Client: My target is UPF0305 protein BZ138_02705, from an unclassified Methanosphaera: MGMVQVSSNIDLNSLKEILKREADNIYLEELHELSILFNEETRYLPENYKKNYVESVLNNIIIRFKALKNDQKRYTGKLSSKDVQNINVLLAEDEDAKRKHLNLLVVYATYFLKEPIHPLETVLPGPLKIEKKGKYYYCPIKKYHITNDNALCKYCIAKTVEE

The starting design is an 88-residue minibinder: MSERERRVIDSAARELGDILRKDGFDEEFAKILVLLLLIAQDTHITLEIIRELASLVVDDEEADKIIKYLVKYRDEIERLIEKYERLN

Predicted starting complex, target first:
């Protein structure tokens, strides 16, 4: 994926077409790289938790890629300057490329689907789950990652859960 | 992906493609099988999820063929990957 930068006044439908174009550049080799990353990130988890978590995350990625590729919806509304700034950070060229498809889906989920990075059906370790209460989503793991510069949780619309 | 790993995948796909030519399939189809098997080994996901991953690259009819051949040739694909890992 080359460097992608978005102007401050970009139309949502133009942004969607950029995301669709970038999604077409994703091959099984890149999904294999992602599987290696997930395997490394979960290497210390009990095998049954690892399997369930990885399956749910991959399934969510598949569903969102398909949704993006088939998205013919016309979007209205405007992106704030902060939104554009976050989008440009997420879409910046990554020399390691391992996270480019994750970042692309974060943009789509956040600004088009209006969903948390981990959707409600995501299987989290142990008894943890993402909940929707009224119009807001609550993520029980976000508080542990909010200060991690490598974590995507800071871009997520879900709120933290107080203990 | 390392250059060594790329050579392993490409070599296994080339040899598997030769084997599958009699069924009308080529090296590209074989490469999909090799990559999906590696993903399955790395993550231990179900065949249902593997089929959905295939559907990101090809249509649903072709994804069904991919799963059929992945199951049928699992041992051969594993053998080819191990062969080229040792050669590289």
């Amino acid at each position: 994926m080359g460097m992608v930068q978005v102007s401050s006044n970009i139309d949502l439908n133009s942004l969607k077409e950029i995301l669709k174009r970038e999604a077409d550049n994703i091959y099984l080799e890149e999904l294999h790289e992602l599987s290696i990353l997930f395997n490394e990130e979960t290497r210390y988890l009990p095998e049954n938790y690892k399997k369930n978590y990885v399956e749910s995350v991959l399934n969510n990625i598949i569903i969102r890629f398909k949704a993006l590729k088939n998205d013919q919806k016309r979007y209205t509304g405007k992106l704030s300057s902060k939104d554009v700034q976050n989008i440009n950070v997420l879409l910046a060229e990554d020399e390691d490329a391992k996270r480019k498809h994750l970042n692309l889906l974060v943009v789509y989920a956040t600004y088009f689907l209006k969903e948390p990075i981990h959707p409600l059906e995501t299987v989290l370790p142990g008894p943890l789950k993402i909940e929707k209460k009224g119009k807001y989503y609550y993520c029980p793991i976000k508080k542990y990652h909010i200060t991690n510069d490598n974590a995507l949780c800071k871009y997520c619309i879900a709120k933290t859960v107080e203990e | 992906m390392s250059e060594r790993e790329r050579r392993v995948i490409d070599s296994a796909a080339r040899e598997l493609g030769d084997i599958l030519r009699k069924d009308g399939f080529d090296e590209e189809f074989a490469k999909i099988l090799v990559l999906l098997l590696l993903i399955a080994q790395d993550t231990h996901i179900t065949l249902e999820i593997i089929r959905e991953l295939a559907s990101l690259v090809v249509d649903d009819e072709e994804a069904d063929k991919i799963i059929k051949y992945l199951v049928k040739y699992r041992d051969e694909i594993e053998r080819l990957i191990e062969k080229y890992e040792r050669l590289n």

Where do they meet?

Consultant: The binder's second and third helices cover a mostly helical site. The target offers hydrophobic Leu28, Leu31, Leu58, Ile62 and Phe65, alongside polar His32 and Ser35 and charged Glu29, Glu55 and Lys66. Every structure and binding effect here is a model's prediction, with no assay behind it. Each trial mutates the best binder so far, the parent.

Client: Binder Leu53, in helix 3, rests against target Ile62. With tyrosine in its place, does predicted binding go down?

Consultant: Yes, it goes down, so leucine stays. The variant has no reliable placement on the target. Perhaps the larger ring and its hydroxyl fit poorly in this hydrophobic spot.

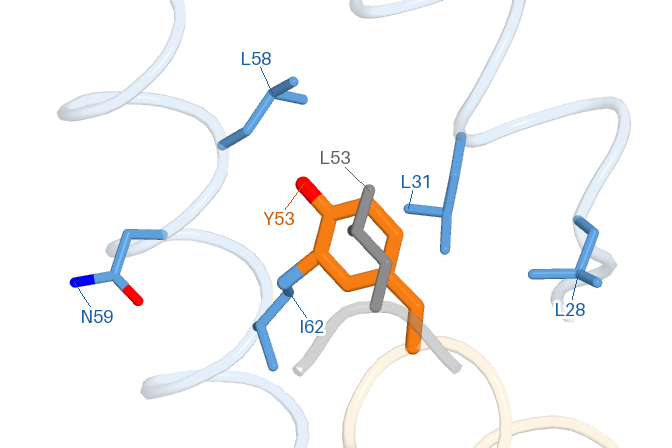
Tyrosine (orange) in place of Leu53 (gray), with target Leu31, Leu58 and Ile62 (blue). Throughout, dashed lines are the polar contacts of just the one model drawn; the description keeps to bonds found in a majority of the models.

Client: Binder Lys31, in helix 2, forms a salt bridge with target Glu29. Would histidine in its place improve, impair or maintain binding?

Consultant: It is predicted to maintain it, and the parent is kept. Histidine makes no lasting contact with the target, which suggests the salt bridge contributes little.

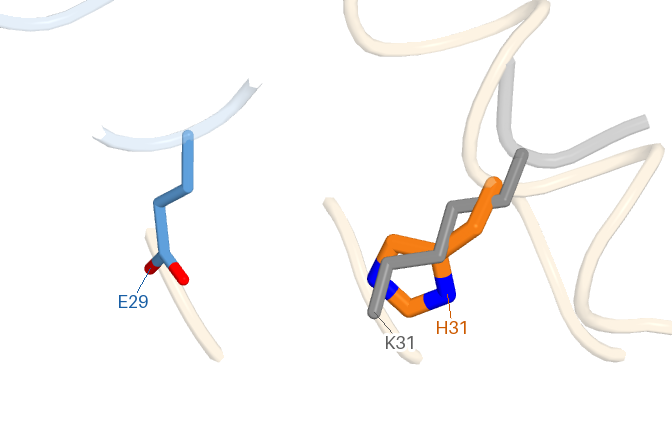
Histidine in place of Lys31, with target Glu29.

Client: Asp42, in the binder's helix 2, hydrogen-bonds to target His32 and Ser35. Which binds more tightly, the parent or a variant with asparagine in place of Asp42?

Consultant: The variant, by prediction, and it becomes the parent. Asn42 keeps the bond to target Ser35 and packs against it. Binder Leu53 also reaches target Leu31, and the backbones of binder Leu56 and target Ile26 form a hydrogen bond. A neutral amide may cost less to bury than a charged carboxylate.

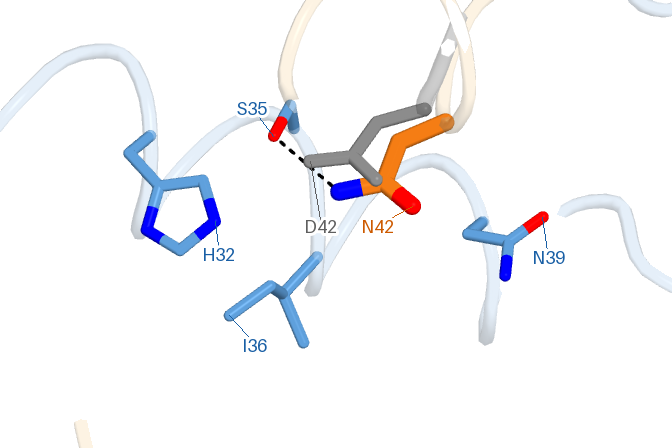
Asparagine in place of Asp42, with target His32, Ser35 and Asn39.

Client: Binder Glu5, in helix 1, hydrogen-bonds to target His32. What is the expected effect of methionine in its place?

Consultant: Essentially none, so glutamate stays. Met5 lies against the same histidine, and that packing may roughly make up for the lost hydrogen bond.

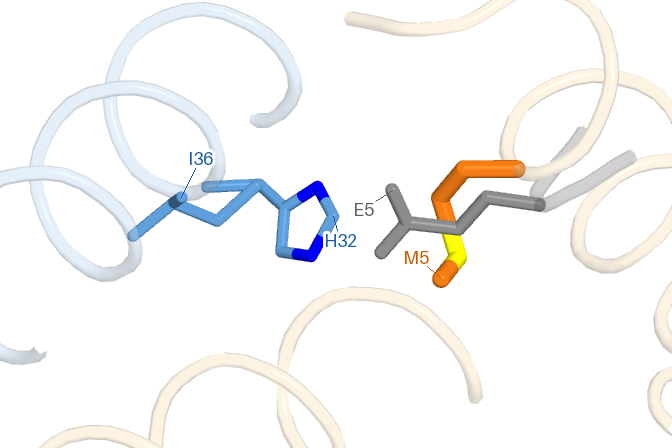
Methionine in place of Glu5, with target His32 and Ile36.

Client: Take tyrosine in place of Leu38 in helix 2, with glycine in place of His44 and alanine in place of Ile45 in the following loop. Leu38 touches target His32, His44 packs against and hydrogen-bonds to target Glu47, and Ile45 meets target Glu55 and Leu58. Stronger or weaker than the parent?

Consultant: Stronger in the model, and all three mutations carry forward. Tyr38 still lies on target His32, while Gly44 and Ala45 only graze the target. Binder Thr43 gains target Leu58, and binder Leu35 loses target Glu29. A trimmer loop may let helix 2 settle better, but no single mutation can take the credit.

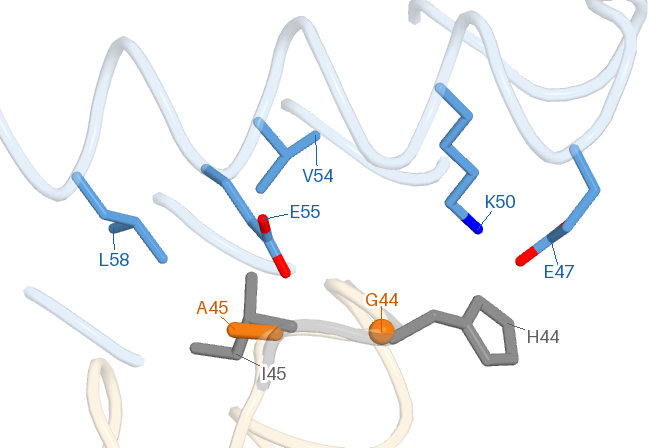
Alanine in place of Ile45 and glycine in place of His44, with target Glu47, Glu55 and Leu58.

Client: Binder Leu35 touches target Leu28 and His32, and binder Ile39 touches target Leu31, His32 and Ser35. Binder Val57, in helix 3, meets target Leu28 and bonds through its backbone to target Asn25. Would glutamate in place of Leu35, tryptophan in place of Ile39 and tyrosine in place of Val57 strengthen binding?

Consultant: No, it is predicted to weaken greatly, and the parent stands. No dependable bound arrangement emerges. Two large rings and a charge may be more than this hydrophobic patch can accommodate.

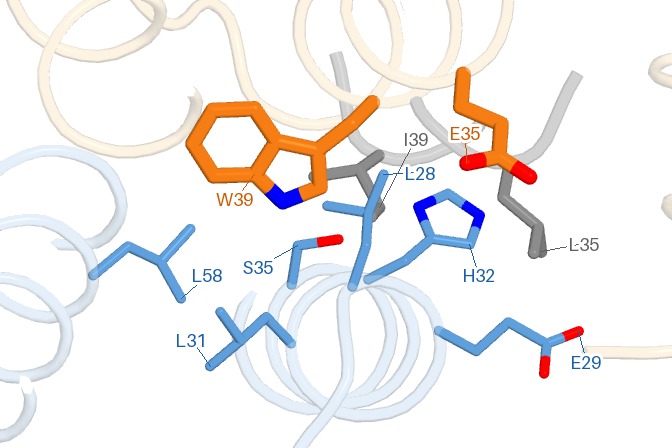
Tryptophan in place of Ile39 and glutamate in place of Leu35, with target Leu28, Leu31 and His32.

Client: Consider lysine in place of Met1, serine in place of Ile39 and tyrosine in place of Ala45. Met1's backbone bonds to target Glu33, Ile39 covers target Leu31, His32 and Ser35, and Ala45 brushes target Glu55 and Leu58. Does binding go down?

Consultant: Yes, predicted binding falls steeply, so none is kept. The model cannot place this variant with confidence. Losing the hydrophobic bulk of Ile39 is a plausible cause, as is crowding in the loop.

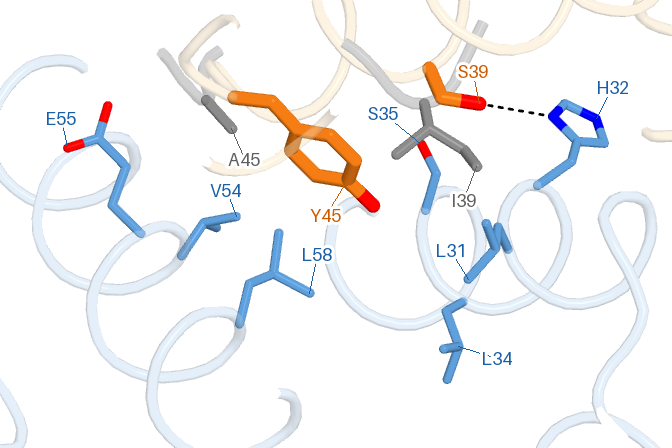
Serine in place of Ile39 and tyrosine in place of Ala45, with target Leu31, Ser35 and Glu55.

Client: How about histidine in place of Thr46, tyrosine in place of Leu56 and glutamate in place of Val57? Their backbones bond to target Glu55, Ile26 and Asn25, respectively. Leu56 also lies against target Ile26, Ile62, Phe65 and Lys66, and Val57 against target Leu28. Is binding improved, impaired or maintained?

Consultant: Severely impaired, the model says, and the parent remains. There is no trustworthy pose to inspect, but extra bulk and a charge could disrupt the hydrophobic face of helix 3.

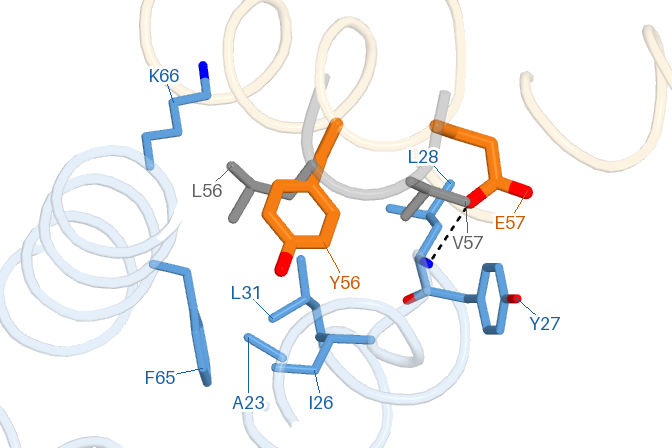
Tyrosine in place of Leu56 and glutamate in place of Val57, with target Ile26, Leu28 and Phe65.

Client: Binder Ile32, in helix 2, touches target Leu28, while binder Ile66, in helix 4, has no regular target partner. With alanine in place of Ile32 and tyrosine in place of Ile66, which binds more tightly, variant or parent?

Consultant: The variant is predicted to, and it becomes the parent. Ala32 and Tyr66 both just skim target Leu28. Binder Leu35, Ser55 and Val57 gain contacts with target Glu29, Lys66 and Ile26, respectively, and binder Arg6 no longer sits near the like charge of target Lys98. Binder Asn42 and Leu53 lose contacts with target Lys50 and Leu31. Redistributing bulk may reseat the helices, though the two mutations cannot be judged separately.

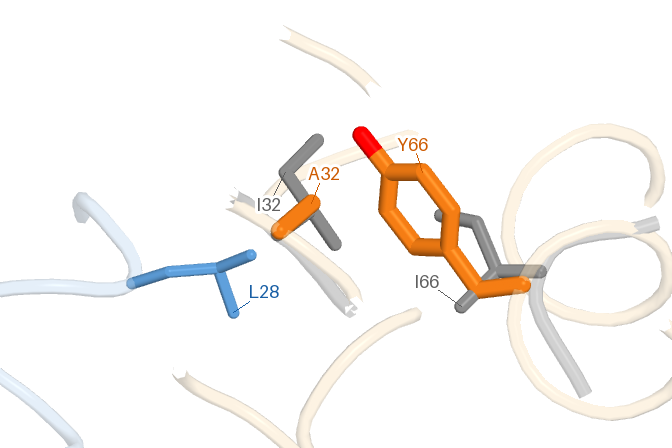
Alanine in place of Ile32 and tyrosine in place of Ile66, with target Leu28.

Client: Thr46, in the binder's loop, bonds through its backbone to target Glu55. What should I expect from lysine in its place?

Consultant: No real change in predicted binding, so threonine stays. Lys46 keeps the bond and leans on that glutamate, while binder Asn42 regains a backbone bond to target Lys50. The backbone at position 46 may matter more than the side chain.

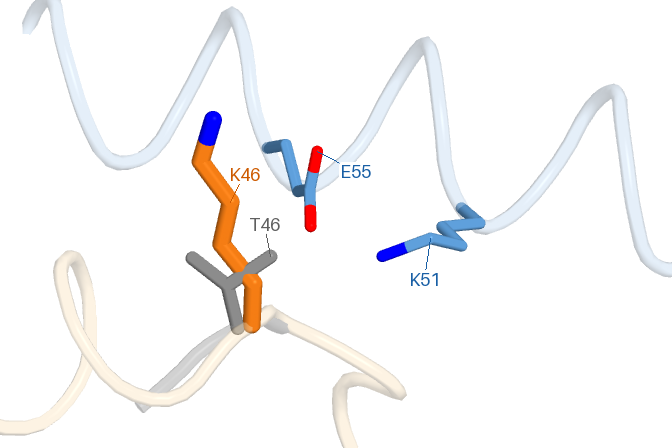
Lysine in place of Thr46, with target Lys51 and Glu55.

Client: Binder Tyr38 lies on target His32, and binder Val57 on target Ile26, Tyr27 and Leu28. Is binding stronger or weaker with serine in place of Tyr38 and phenylalanine in place of Val57?

Consultant: Weaker, as modelled, and neither is kept. Ser38 hydrogen-bonds to target His32 and Phe57 adds target Leu31, but binder Met1 and Glu5 stop packing against that histidine, and binder Glu52 leaves target Ile62. Reduced cover over the histidine or crowding by the new ring might be responsible.

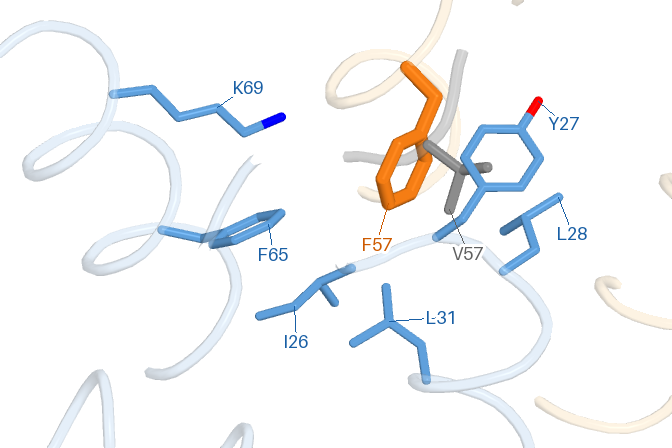
Phenylalanine in place of Val57, with target Ile26, Tyr27, Leu28 and Leu31.

Client: If the binder carried leucine in place of Ile39, which meets target Leu31, His32 and Ser35, would binding get stronger?

Consultant: No, it is expected to stay about the same, and isoleucine remains. Of those partners, Leu39 keeps only Leu31, which binder Val57 now touches too. A hydrophobic side chain of similar size seems sufficient.

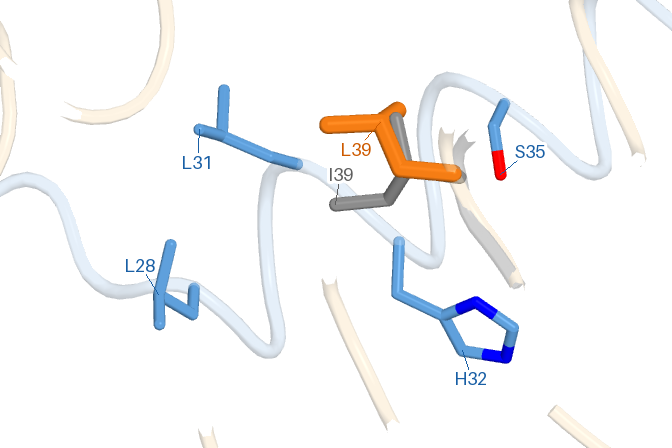
Leucine in place of Ile39, with target Leu31, His32 and Ser35.

Client: Take aspartate in place of Asn42, leucine in place of Ala45 and proline in place of Glu52. Asn42 bonds to target Ser35 and touches target Asn39, and Ala45 grazes target Glu55 and Leu58. Glu52, in helix 3, meets target Ile62 and forms a salt bridge with target Lys66. Does binding drop?

Consultant: Yes, the predicted drop is large, and the parent stands. Asp42 hardly reaches the target, Leu45 contacts target Val54 and Glu55, and Pro52 keeps target Ile62 without the salt bridge. Proline tends to disrupt helices, and aspartate reverses an earlier favorable mutation, so both may contribute.

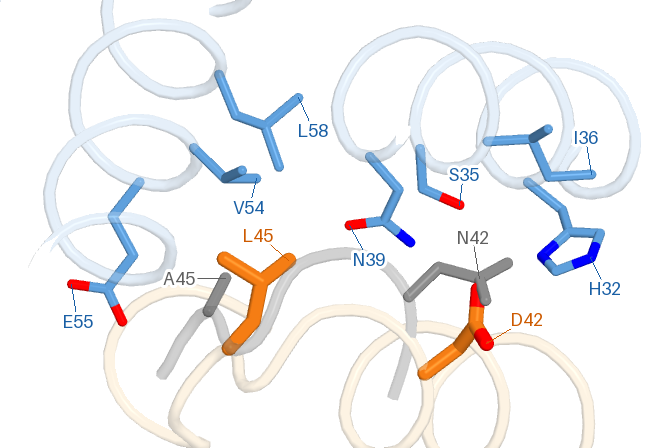
Aspartate in place of Asn42 and leucine in place of Ala45, with target Ser35, Asn39, Val54 and Glu55.

Client: Binder Leu35 covers target Leu28, Glu29 and His32; binder Leu53, target Leu58 and Ile62; and binder Val57, target Ile26, Tyr27 and Leu28. Would glutamine in place of Leu35, glutamate in place of Leu53 and alanine in place of Val57 improve, impair or maintain binding?

Consultant: They are predicted to impair it badly, so none carries forward. The variant finds no convincing position on the target, probably because so much hydrophobic surface disappears at once.

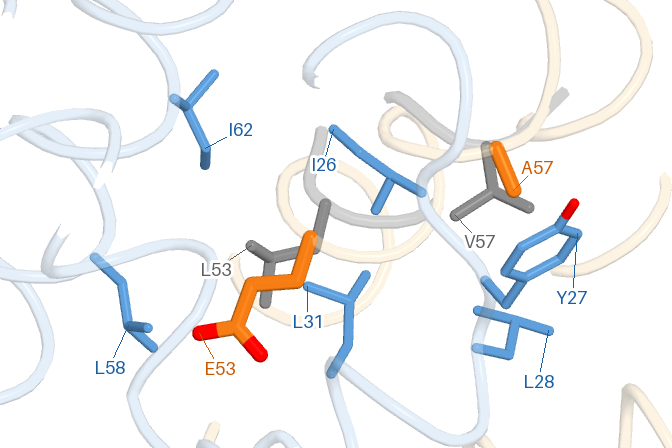
Alanine in place of Val57 and glutamate in place of Leu53, overlaid on the parent's pose, with target Leu28, Leu58 and Ile62.

Client: Binder Leu56 sits against target Ile62, Phe65 and Lys66. With methionine in its place, which is tighter, variant or parent?

Consultant: Neither; they look equivalent in the model, so leucine stays. Met56 touches target Ile26, Ile62 and Phe65, while binder Ser55 loses its bond to target Lys66. Flexible, nonpolar methionine apparently does much the same job.

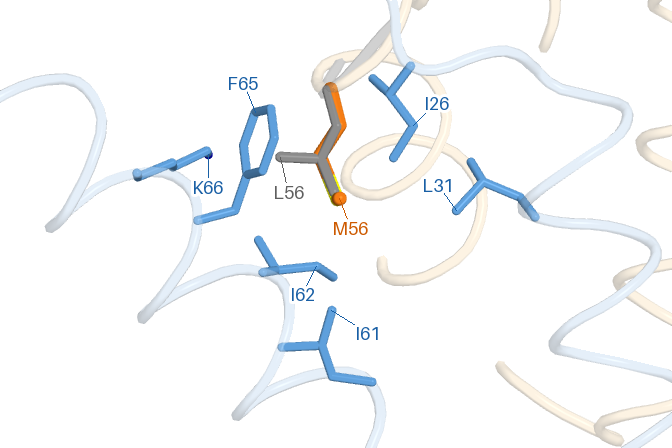
Methionine in place of Leu56, with target Ile26, Ile62 and Phe65.

Client: What is the expected effect of methionine in place of Glu5, aspartate in place of Thr46 and arginine in place of Glu85? Glu5 touches and bonds to target His32, Thr46's backbone bonds to target Glu55, and Glu85, in helix 4, has no consistent target contact.

Consultant: No appreciable effect is expected, and the parent is kept. Met5 rests on target His32, and Arg85 finds no partner on the target. Asp46 keeps the backbone bond and forms a salt bridge with target Lys51, but sits near negative target Glu55, so attraction and repulsion may cancel.

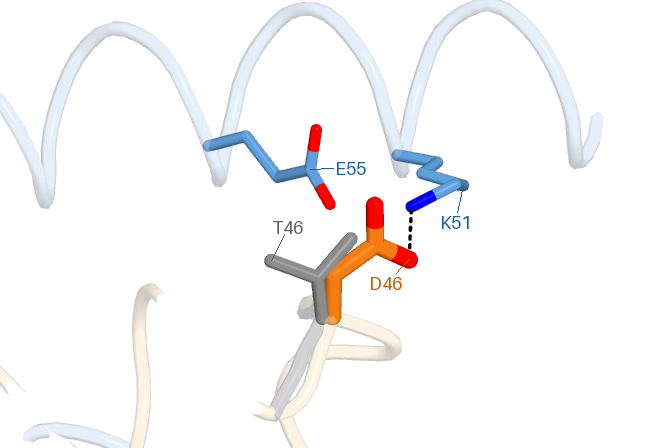
Aspartate in place of Thr46, with target Lys51 and Glu55.

Client: Binder Leu35 contacts target Leu28, Glu29 and His32. With glutamate in its place as the only mutation, is binding stronger or weaker?

Consultant: Neither; it is computed to be on par, and leucine stays. Glu35 still lies against target Leu28 and Glu29, and a hydrogen bond to target His32 may offset the neighboring negative charge. This points toward Trp39 or Tyr57 as the trouble in the earlier trial with Glu35, although that had a different parent.

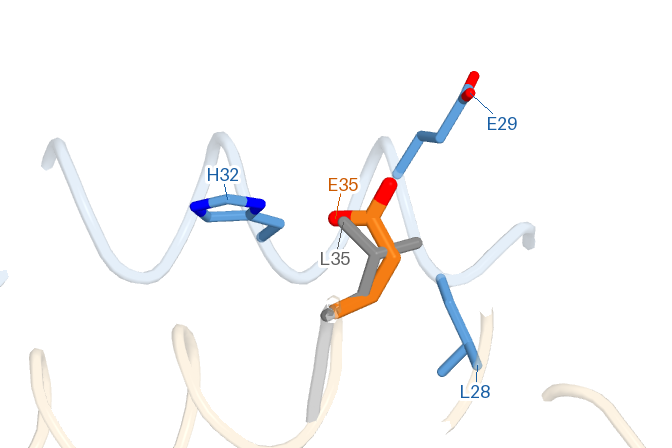
Glutamate in place of Leu35, with target Leu28, Glu29 and His32.

Client: Which design comes out best overall?

Consultant: The one carrying Ala32, Tyr38, Asn42, Gly44, Ala45 and Tyr66. Its predicted binding is far better than the starting design's, and its interface is modelled with confidence: MSERERRVIDSAARELGDILRKDGFDEEFAKALVLLLYIAQNTGATLEIIRELASLVVDDEEADKYIKYLVKYRDEIERLIEKYERLN

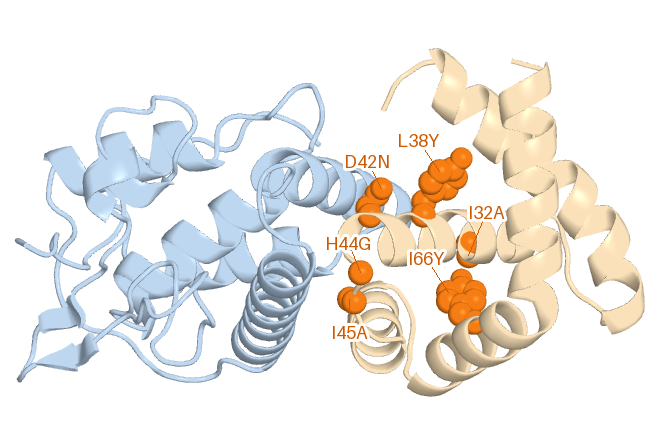
The whole final complex, with the target pale blue, the binder pale orange and side chains that differ from the start as orange spheres.

Client: What does this target want from a binder?

Consultant: The predictions favor a hydrophobic face of medium-sized side chains. Binder Leu36, Ile39, Ile49, Leu53, Leu56 and Val57 cover target Leu28, Leu31, Leu58, Ile62 and Phe65. Leucine is tolerated at position 39 and methionine at 56. Beside target Ser35, neutral asparagine is preferred to aspartate at binder position 42. Small loop residues at 44 and 45 are favored together with Tyr38, as is Ala32 together with Tyr66.

Binder positions 5, 31, 35 and 46 accept the single mutations tried, and the salt bridges at 31 and 46 show no clear benefit. The predictions argue against tyrosine at 53. They also disfavor large rings or small or charged replacements at 39, 53, 56 and 57, and proline in helix 3, though those warnings rest on trials with several mutations at once.